Q: The target is a DUF2769 domain-containing protein from Euryarchaeota: MDVFNTFVRDLKKLPAEERDKIIEEKKTKCICPTCPSYNKCAIVEREKLFCMIGQSFLCISFEEGCKCEDCPIAKEYGLEYKYFCTRGDEKGQRYLNSVWGSTLE

The starting binder is an antibody Fv, with heavy and light variable domains: VH: QVQLVQSGAEVKKPGASVKVSCKASGYTFTDYTIHWVRQAPGQGLEWMGRINPENGETKYAPRLQDRVTMTRDTSTSTVYMELSSLRSEDTAVYYCARFSFYTSEAYWGQGTTVTVSS VL: DVVMTQSPLSLPVTLGQPASISCKSSQSPFFLSSYYGFHWFQQRPGQSPRRLIYKMYKRDSGVPDRFSGSGSGTDFTLKISRVEAEDVGVYYCMQFFQKLPTFGQGTRLEIK

Here is the predicted structure of the unmutated complex.
């Protein structure tokens, strides 16, 4: 089981307040605020960590460049995708790729 | 002291347009997104769209995107929602709201009743 | 589009008794998406809507601790541990699981 799937499964076992603390700690390491696609709306709304939380609902509509490949969180958890802010979280993108990218199955 | 104050009730005929205003006070207007939500009589809530007051960028519900326009005037701290080609089913109370999905802050305007009748 | 189906649509409750409102989504969201993308709103008679719960379980500012939210998979629940007279109104769930927000059809809570 890879590092990302293990982390998600361990989070599901925790009380909600402990999950929130861990997620808030990951947000401090998140480099999305430095990304070309990031904007002032996202700063004010405190949107970040899209790789785990899911796509930007309110603020980010355009793909203007992506720094996820350089992100410490992406490296730590072996994240395989990018543009999480517009395309959805890592698990969602893995699922979509397994369904649609596996057209011969 | 955050307040969102909306314009008064409107009565319109089918095919006309309506423009509802929402004046914000008690905070830095350009820092927060404003949402529009409507409620038809006896019906639930429907999200219409939102506007970023800093740059005017909008996102609309797909069912309404051909008929809805949201704008703002930073000099008066006011956002506007305009709905064109009105139909009887557009009769509703229209709300502006400032809320975040990720934090514990939410503020709503008092609502504006729009009635579309022939 | 994600459809949110609430039950019951009408909920008569005796003062001081618990109440439970269910909301079911038409799509199974990823765990963290449902965690942050699920909210409950209350609309008292003649008033604008008020958010009660965000992040599926977290109470908004000023919301009494008798309100709690939970969920798993496609099933989400709002509970009121002891209904008070001020709780009369319509309750809506709302989702934004990587898609545009949609509301449930509402549950009218009334005192018997």
């Amino acid at each position: 089981m890879d590092v990302f799937n293990t982390f998600v499964r361990d989070l599901k076992k925790l009380p909600a307040e402990e999950r929130d603390k861990i997620i808030e700690e990951k947000k401090t390491k998140c480099i999305c605020p430095t990304c070309p696609s990031y904007n002032k709306c996202a700063i004010v709304e405190r949107e970040k960590l899209f790789c785990m939380i899911g796509q930007s609902f309110l603020c980010i509509s355009f793909e203007e460049g992506c720094k996820c490949e350089d992100c410490p969180i992406a490296k730590e958890y072996g994240l395989e995708y990018k543009y999480f802010c517009t395309r959805g979280d890592e698990k969602g993108q893995r699922y979509l790729n397994s369904v649609w990218g596996s057209t011969l199955e | 002291q955050v307040q969102l104050v909306q314009s008064g009730a409107e009565v319109k005929k089918p095919g006309a347009s309506v423009k509802v205003s929402c004046k914000a006070s008690g905070y830095t207007f350009t820092d927060y997104t404003i949402h529009w939500v409507r409620q038809a009589p006896g019906q639930g809530l429907e999200w219409m769209g939102r506007i970023n007051p800093e740059n005017g960028e909008t996102k609309y519900a797909p069912r309404l995107q051909d008929r809805v326009t949201m704008t703002r005037d930073t000099s008066t701290s006011t956002v506007y929602m305009e709905l064109s080609s009105l139909r009887s089913e557009d009769t509703a109370v229209y709300y502006c709201a400032r809320f975040s999905f990720y934090t514990s802050e939410a503020y709503w305007g008092q609502g504006t009743t729009v009635t579309v009748s022939s | 589009d994600v459809v949110m189906t609430q039950s019951p649509l009408s909920l008569p409750v005796t003062l001081g008794q618990p109440a439970s409102i269910s909301c079911k989504s038409s799509q199974s969201p990823f765990f963290l998406s449902s965690y942050y993308g699920f909210h409950w709103f209350q609309q008292r008679p003649g008033q604008s809507p008020r958010r009660l719960i965000y992040k599926m379980y977290k109470r908004d500012s000023g919301v009494p601790d008798r309100f709690s939210g939970s969920g798993s998979g496609t099933d989400f629940t709002l509970k009121i541990s002891r209904v008070e007279a001020e709780d009369v109104g319509v309750y809506y769930c709302m989702q934004f699981f990587q898609k545009l927000p949609t509301f449930g059809q509402g549950t009218r809570l009334e005192i018997k």

Where do they meet?

A: The heavy chain sits against target Lys40, Val44 and Glu45 through Glu47, while the light chain covers a helical surface around target Arg19, Asp20 and Ile23. Both reach the target loop carrying Phe57 and Leu58. Numbering runs sequentially along each chain, without an antibody scheme. All structures and binding effects here are computed, not measured.

Q: What does light Y35R, in CDR-L1, do?

A: It ranks worse than the start. Light Tyr35 lies against target Asp20 and hydrogen-bonds to it. The arginine cannot be placed reliably, though repulsion from nearby target Arg19 is a plausible cause.

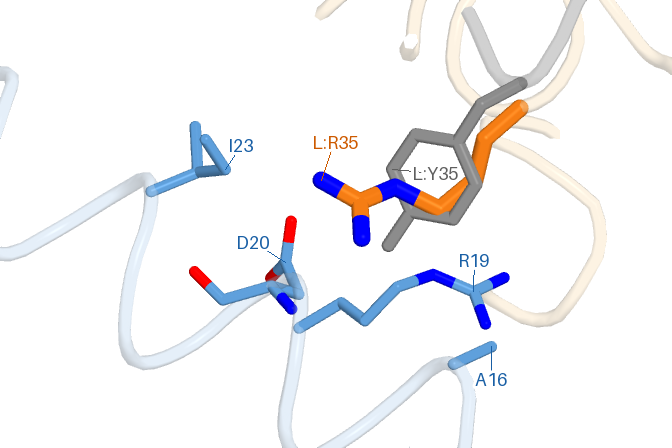
Light Y35R is shown near target Arg19, Asp20 and Ile23, with the old side chain gray, the new one orange and target residues blue. Only one of the repeated predictions is pictured each time, with dashes for its possible hydrogen bonds; the text goes by what most predictions agree on, which may be fewer bonds.

Q: What about heavy F99R in CDR-H3 with light Y36M in CDR-L1?

A: Predicted binding is weaker. Heavy Phe99 only grazes target Leu58, while light Tyr36 rests on target Ile23 and Ile53. Removing aromatic rings beside these hydrophobic residues may cost packing, but the new geometry is uncertain and neither swap can be blamed alone.

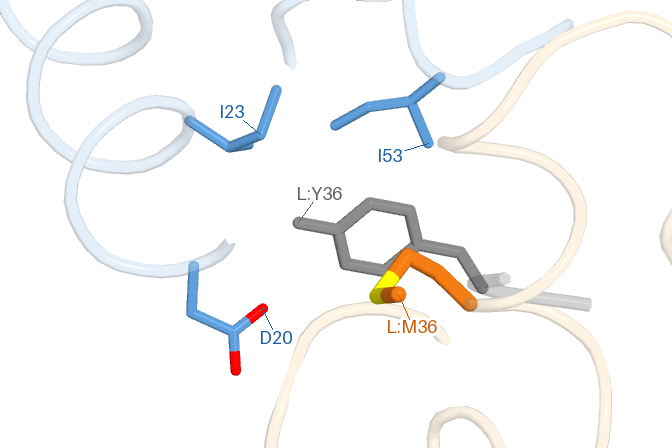
Light Y36M is overlaid on the earlier design's pose, beside target Asp20, Ile23 and Ile53.

Q: And heavy D31Y in CDR-H1 with light L32F in CDR-L1?

A: The pair is predicted to diminish binding. Heavy Asp31 forms a salt bridge with target Lys40 and touches Val44; light Leu32 nestles against target Ile23 and Met52. Neither replacement has a dependable position, but tyrosine gives up the charge, and phenylalanine may fit the leucine's space poorly.

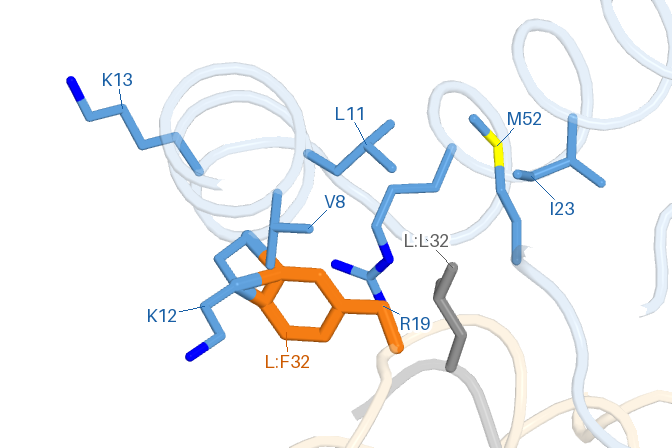
Light L32F appears with target Leu11, Arg19, Ile23 and Met52.

Q: How do heavy T33Y and Y102R, in CDR-H1 and CDR-H3, fare?

A: This candidate ranks worse. Heavy Thr33 brushes target Cys41 and Glu45, and heavy Tyr102 leans on target Glu47. The new arrangement is too uncertain for contacts to explain the loss.

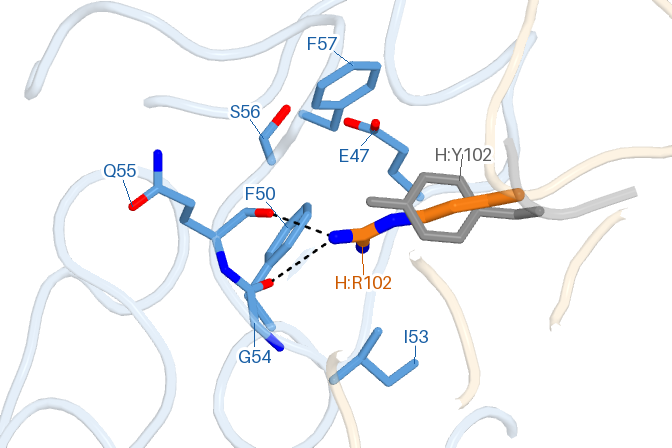
Heavy Y102R is drawn with target Glu47, Phe50, Ile53 and Phe57.

Q: What comes of heavy K59S in CDR-H2 with light F30R in CDR-L1?

A: They are predicted to weaken binding, so the start remains the best design so far. Heavy Lys59 has only marginal contact with target Phe57 and Ser61, whereas light Phe30 lies against target Val8, Asp89 and Lys91. Losing that ring may matter, although the swaps are not separated and neither is placed with confidence.

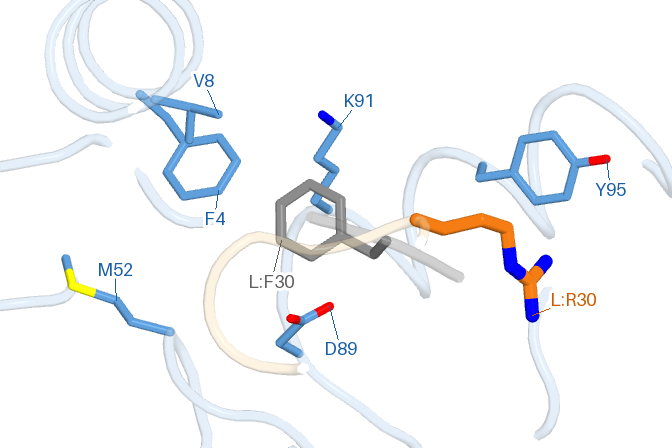
Light F30R is shown among target Phe4, Val8, Asp89 and Lys91.

Q: What about heavy T103P in CDR-H3 with light Y57W in CDR-L2?

A: Predicted binding is about the same, and neither swap is kept. Heavy Thr103 touches target Arg46, while proline finds no lasting partner. Light Trp57 keeps the tyrosine's contact with target Ala16 and adds Glu17, but drops the hydrogen bond to Asp20. Elsewhere, light Tyr35 gains target Arg19, the heavy chain loses packing against target Phe57 and Glu47, and heavy Glu105 nears the like-charged target Glu45. Gains and losses may cancel.

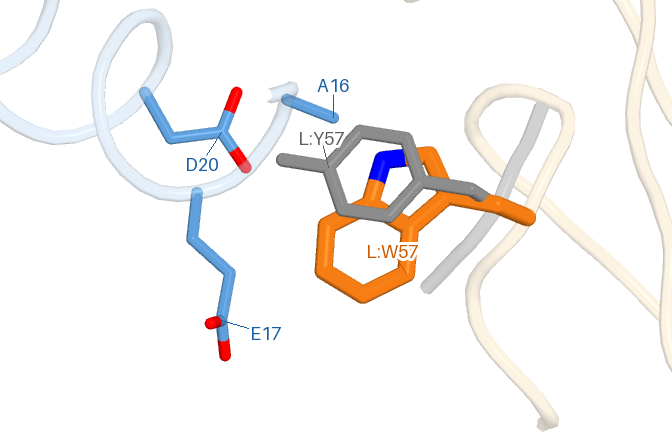
Light Y57W appears beside target Ala16, Glu17 and Asp20.

Q: And heavy Y32W in CDR-H1 together with heavy Y102D?

A: The modelled interface improves, making this the best design so far. Heavy Trp32 keeps the tyrosine's contact with target Val44 and extends to Glu45. Where heavy Tyr102 leans on target Glu47, aspartate forms a salt bridge with target Lys27 and meets Arg46 through packing and a backbone hydrogen bond, despite the like charge of target Glu24 nearby. Heavy Thr33 gains hydrogen bonds to target Glu45 and Leu58, and light Phe31 trades target Lys12 for Phe4. Both the broader ring and the charge pair may contribute.

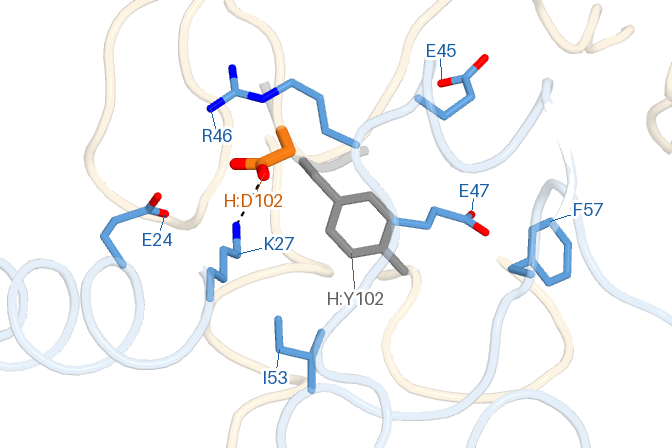
Heavy Y102D is drawn with target Glu24, Lys27, Arg46 and Glu47.

Q: On that design, what does heavy S100D in CDR-H3 do?

A: Predicted binding is far weaker, so serine stays. Heavy Ser100 sits just within reach of target Glu45 and Leu58. The aspartate's position is unresolved, but it probably brings a negative charge too close to that glutamate.

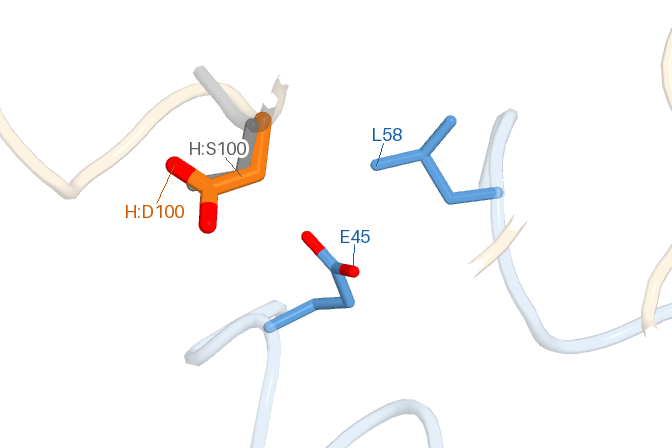
Heavy S100D is shown with target Glu45 and Leu58.

Q: How about heavy N52Q in CDR-H2?

A: It is predicted to boost binding and is carried forward. Both asparagine and glutamine rest against target Cys41, so the contacts do not explain the gain. The extra methylene may let the amide settle more comfortably.

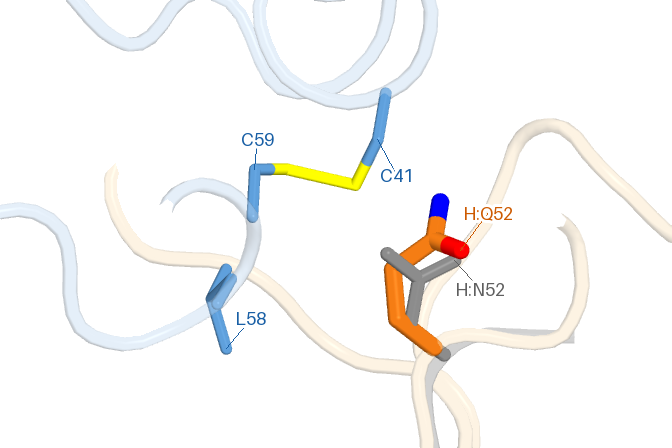
Heavy N52Q appears near target Cys41, Leu58 and Cys59.

Q: What happens with light Y35A?

A: The candidate ranks about level with the best design so far and is not adopted. Alanine loses the tyrosine's packing and hydrogen bond with target Asp20, while light Met56 picks up target Ala16. This suggests that the ring contributes little, or that its loss is easily offset.

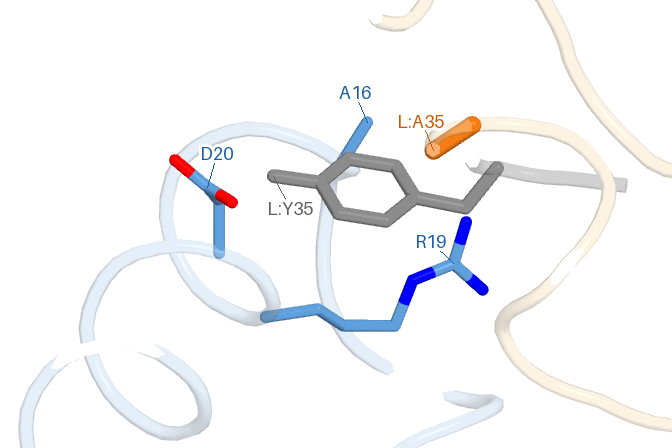
Light Y35A is drawn beside target Ala16, Arg19 and Asp20.

Q: And light Y35E combined with light F96Y in CDR-L3?

A: Predicted binding is stronger, and both swaps are kept. Light Glu35 exchanges the tyrosine's contacts with target Asp20 for a salt bridge to Arg19. Light Tyr96 lies against target Phe57, as the phenylalanine does.

New hydrogen bonds join light Tyr36 to target Asp20, heavy Gln52 to the backbone of target Leu58, and the backbones of light Ser33 and target Ile53. Some packing against target Phe7, Ile23 and Leu58 is lost. A preference for negative charge at light position 35 would fit the arginine and alanine results, but light F96Y may share the credit.

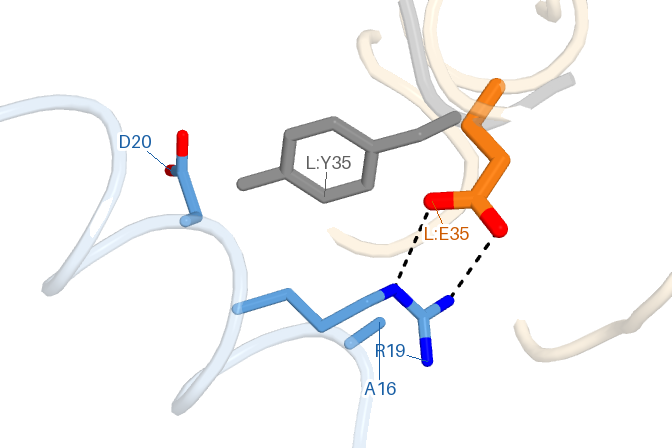
Light Y35E is shown with target Ala16, Arg19 and Asp20.

Q: What does heavy T33N do?

A: The modelled interface deteriorates sharply. Heavy Thr33 has a backbone hydrogen bond with target Glu45; asparagine also hydrogen-bonds to that residue and presses against it. However, heavy Asp31 loses target Val44, and heavy Trp32 loses both Val44 and Glu45. Asparagine seems to dislodge its CDR-H1 neighbours, at a cost that new contacts with target Leu11, Arg46 and Lys91 do not repay.

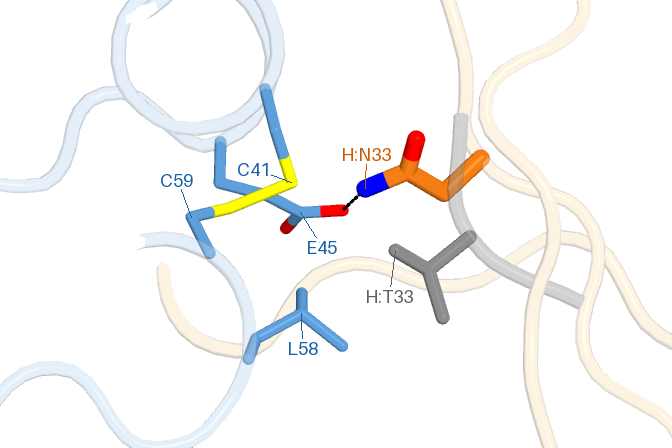
Heavy T33N appears among target Cys41, Glu45, Leu58 and Cys59.

Q: And heavy T33I?

A: It ranks worse, so threonine remains. Isoleucine touches target Cys41, but the backbone bond with target Glu45 disappears, as does the bond from heavy Gln52 to target Leu58. Threonine's small size and hydroxyl may suit this tight spot, consistent with the asparagine and tyrosine candidates.

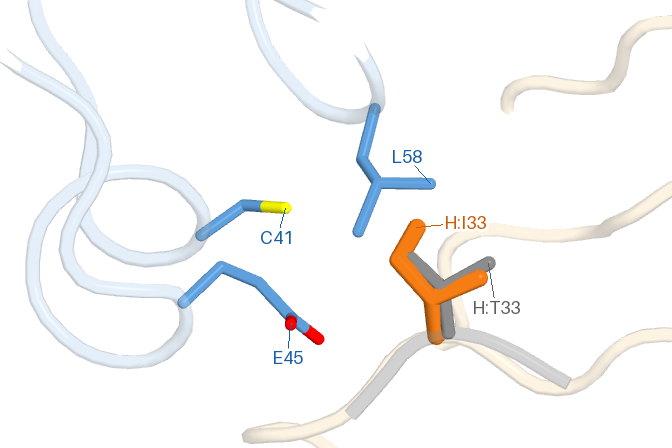
Heavy T33I is drawn with target Cys41, Glu45 and Leu58.

Q: How do heavy W32S and, in CDR-H3, heavy F101Y fare?

A: Together they are predicted to weaken binding and are dropped. Serine hardly reaches target Val44 and Glu45, which tryptophan covers. Heavy Phe101 rests on target Phe57 and Leu58, whereas tyrosine turns to target Glu47 and hydrogen-bonds to the Arg46 backbone. Heavy Gln52 and Asp102 lose their hydrogen bonds to target Leu58 and Arg46, and light Tyr36 leaves target Phe57. Lost hydrophobic packing at either swapped position could be responsible.

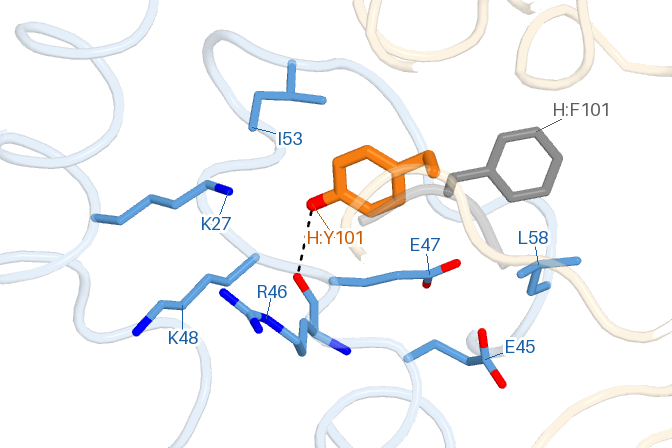
Heavy F101Y is shown near target Arg46, Glu47 and Leu58.

Q: What about heavy D102H?

A: Predicted binding is weaker, and aspartate stays. Histidine touches target Arg46, Glu47 and Ile53, but lacks the salt bridge to Lys27 and the backbone bond with Arg46. Light Leu32 also loses target Ile53. Negative charge appears more useful here than bulk, which agrees with the tyrosine and arginine versions.

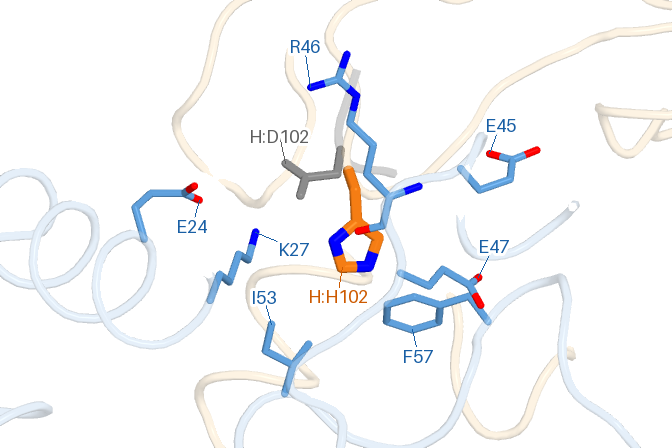
Heavy D102H appears with target Lys27, Arg46, Glu47 and Ile53.

Q: Which design is best overall?

A: The one with heavy Y32W, N52Q and Y102D plus light Y35E and F96Y. It ranks far better than the start, and its predicted interface is moderately confident. Its sequence is: VH: QVQLVQSGAEVKKPGASVKVSCKASGYTFTDWTIHWVRQAPGQGLEWMGRIQPENGETKYAPRLQDRVTMTRDTSTSTVYMELSSLRSEDTAVYYCARFSFDTSEAYWGQGTTVTVSS VL: DVVMTQSPLSLPVTLGQPASISCKSSQSPFFLSSEYGFHWFQQRPGQSPRRLIYKMYKRDSGVPDRFSGSGSGTDFTLKISRVEAEDVGVYYCMQYFQKLPTFGQGTRLEIK

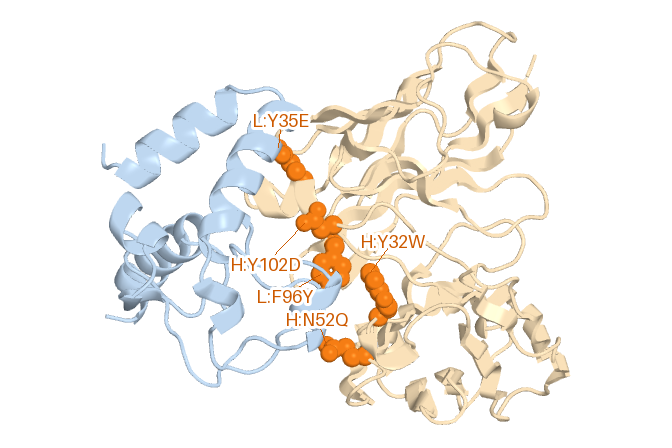
The whole final complex shows the target in pale blue and the binder in pale orange, with side chains that differ from the start as orange spheres.

Q: What does this target want from a binder?

A: The predictions favor acidic side chains facing its basic ones: heavy Asp31 at target Lys40, heavy Asp102 at target Lys27, and light Glu35 at target Arg19. Target Asp20 takes positive charges and hydrogen-bond donors, supplied by light Lys55, Lys58, Tyr36 and Tyr57.

They also favor aromatic cover over target Phe57 from heavy Phe101 and light Tyr36 and Tyr96, a broad ring at heavy position 32 over target Val44 and Glu45, and hydrophobic residues at light positions 30 to 32. Several of these preferences rest on paired swaps or contacts alone. Single swaps support glutamine at heavy 52, threonine at heavy 33, serine at heavy 100 and aspartate at heavy 102.

The predictions argue against an acid at heavy 100 beside target Glu45, larger residues at heavy 33, arginine at light 35, and giving up the salt bridge to target Lys27 for more packing.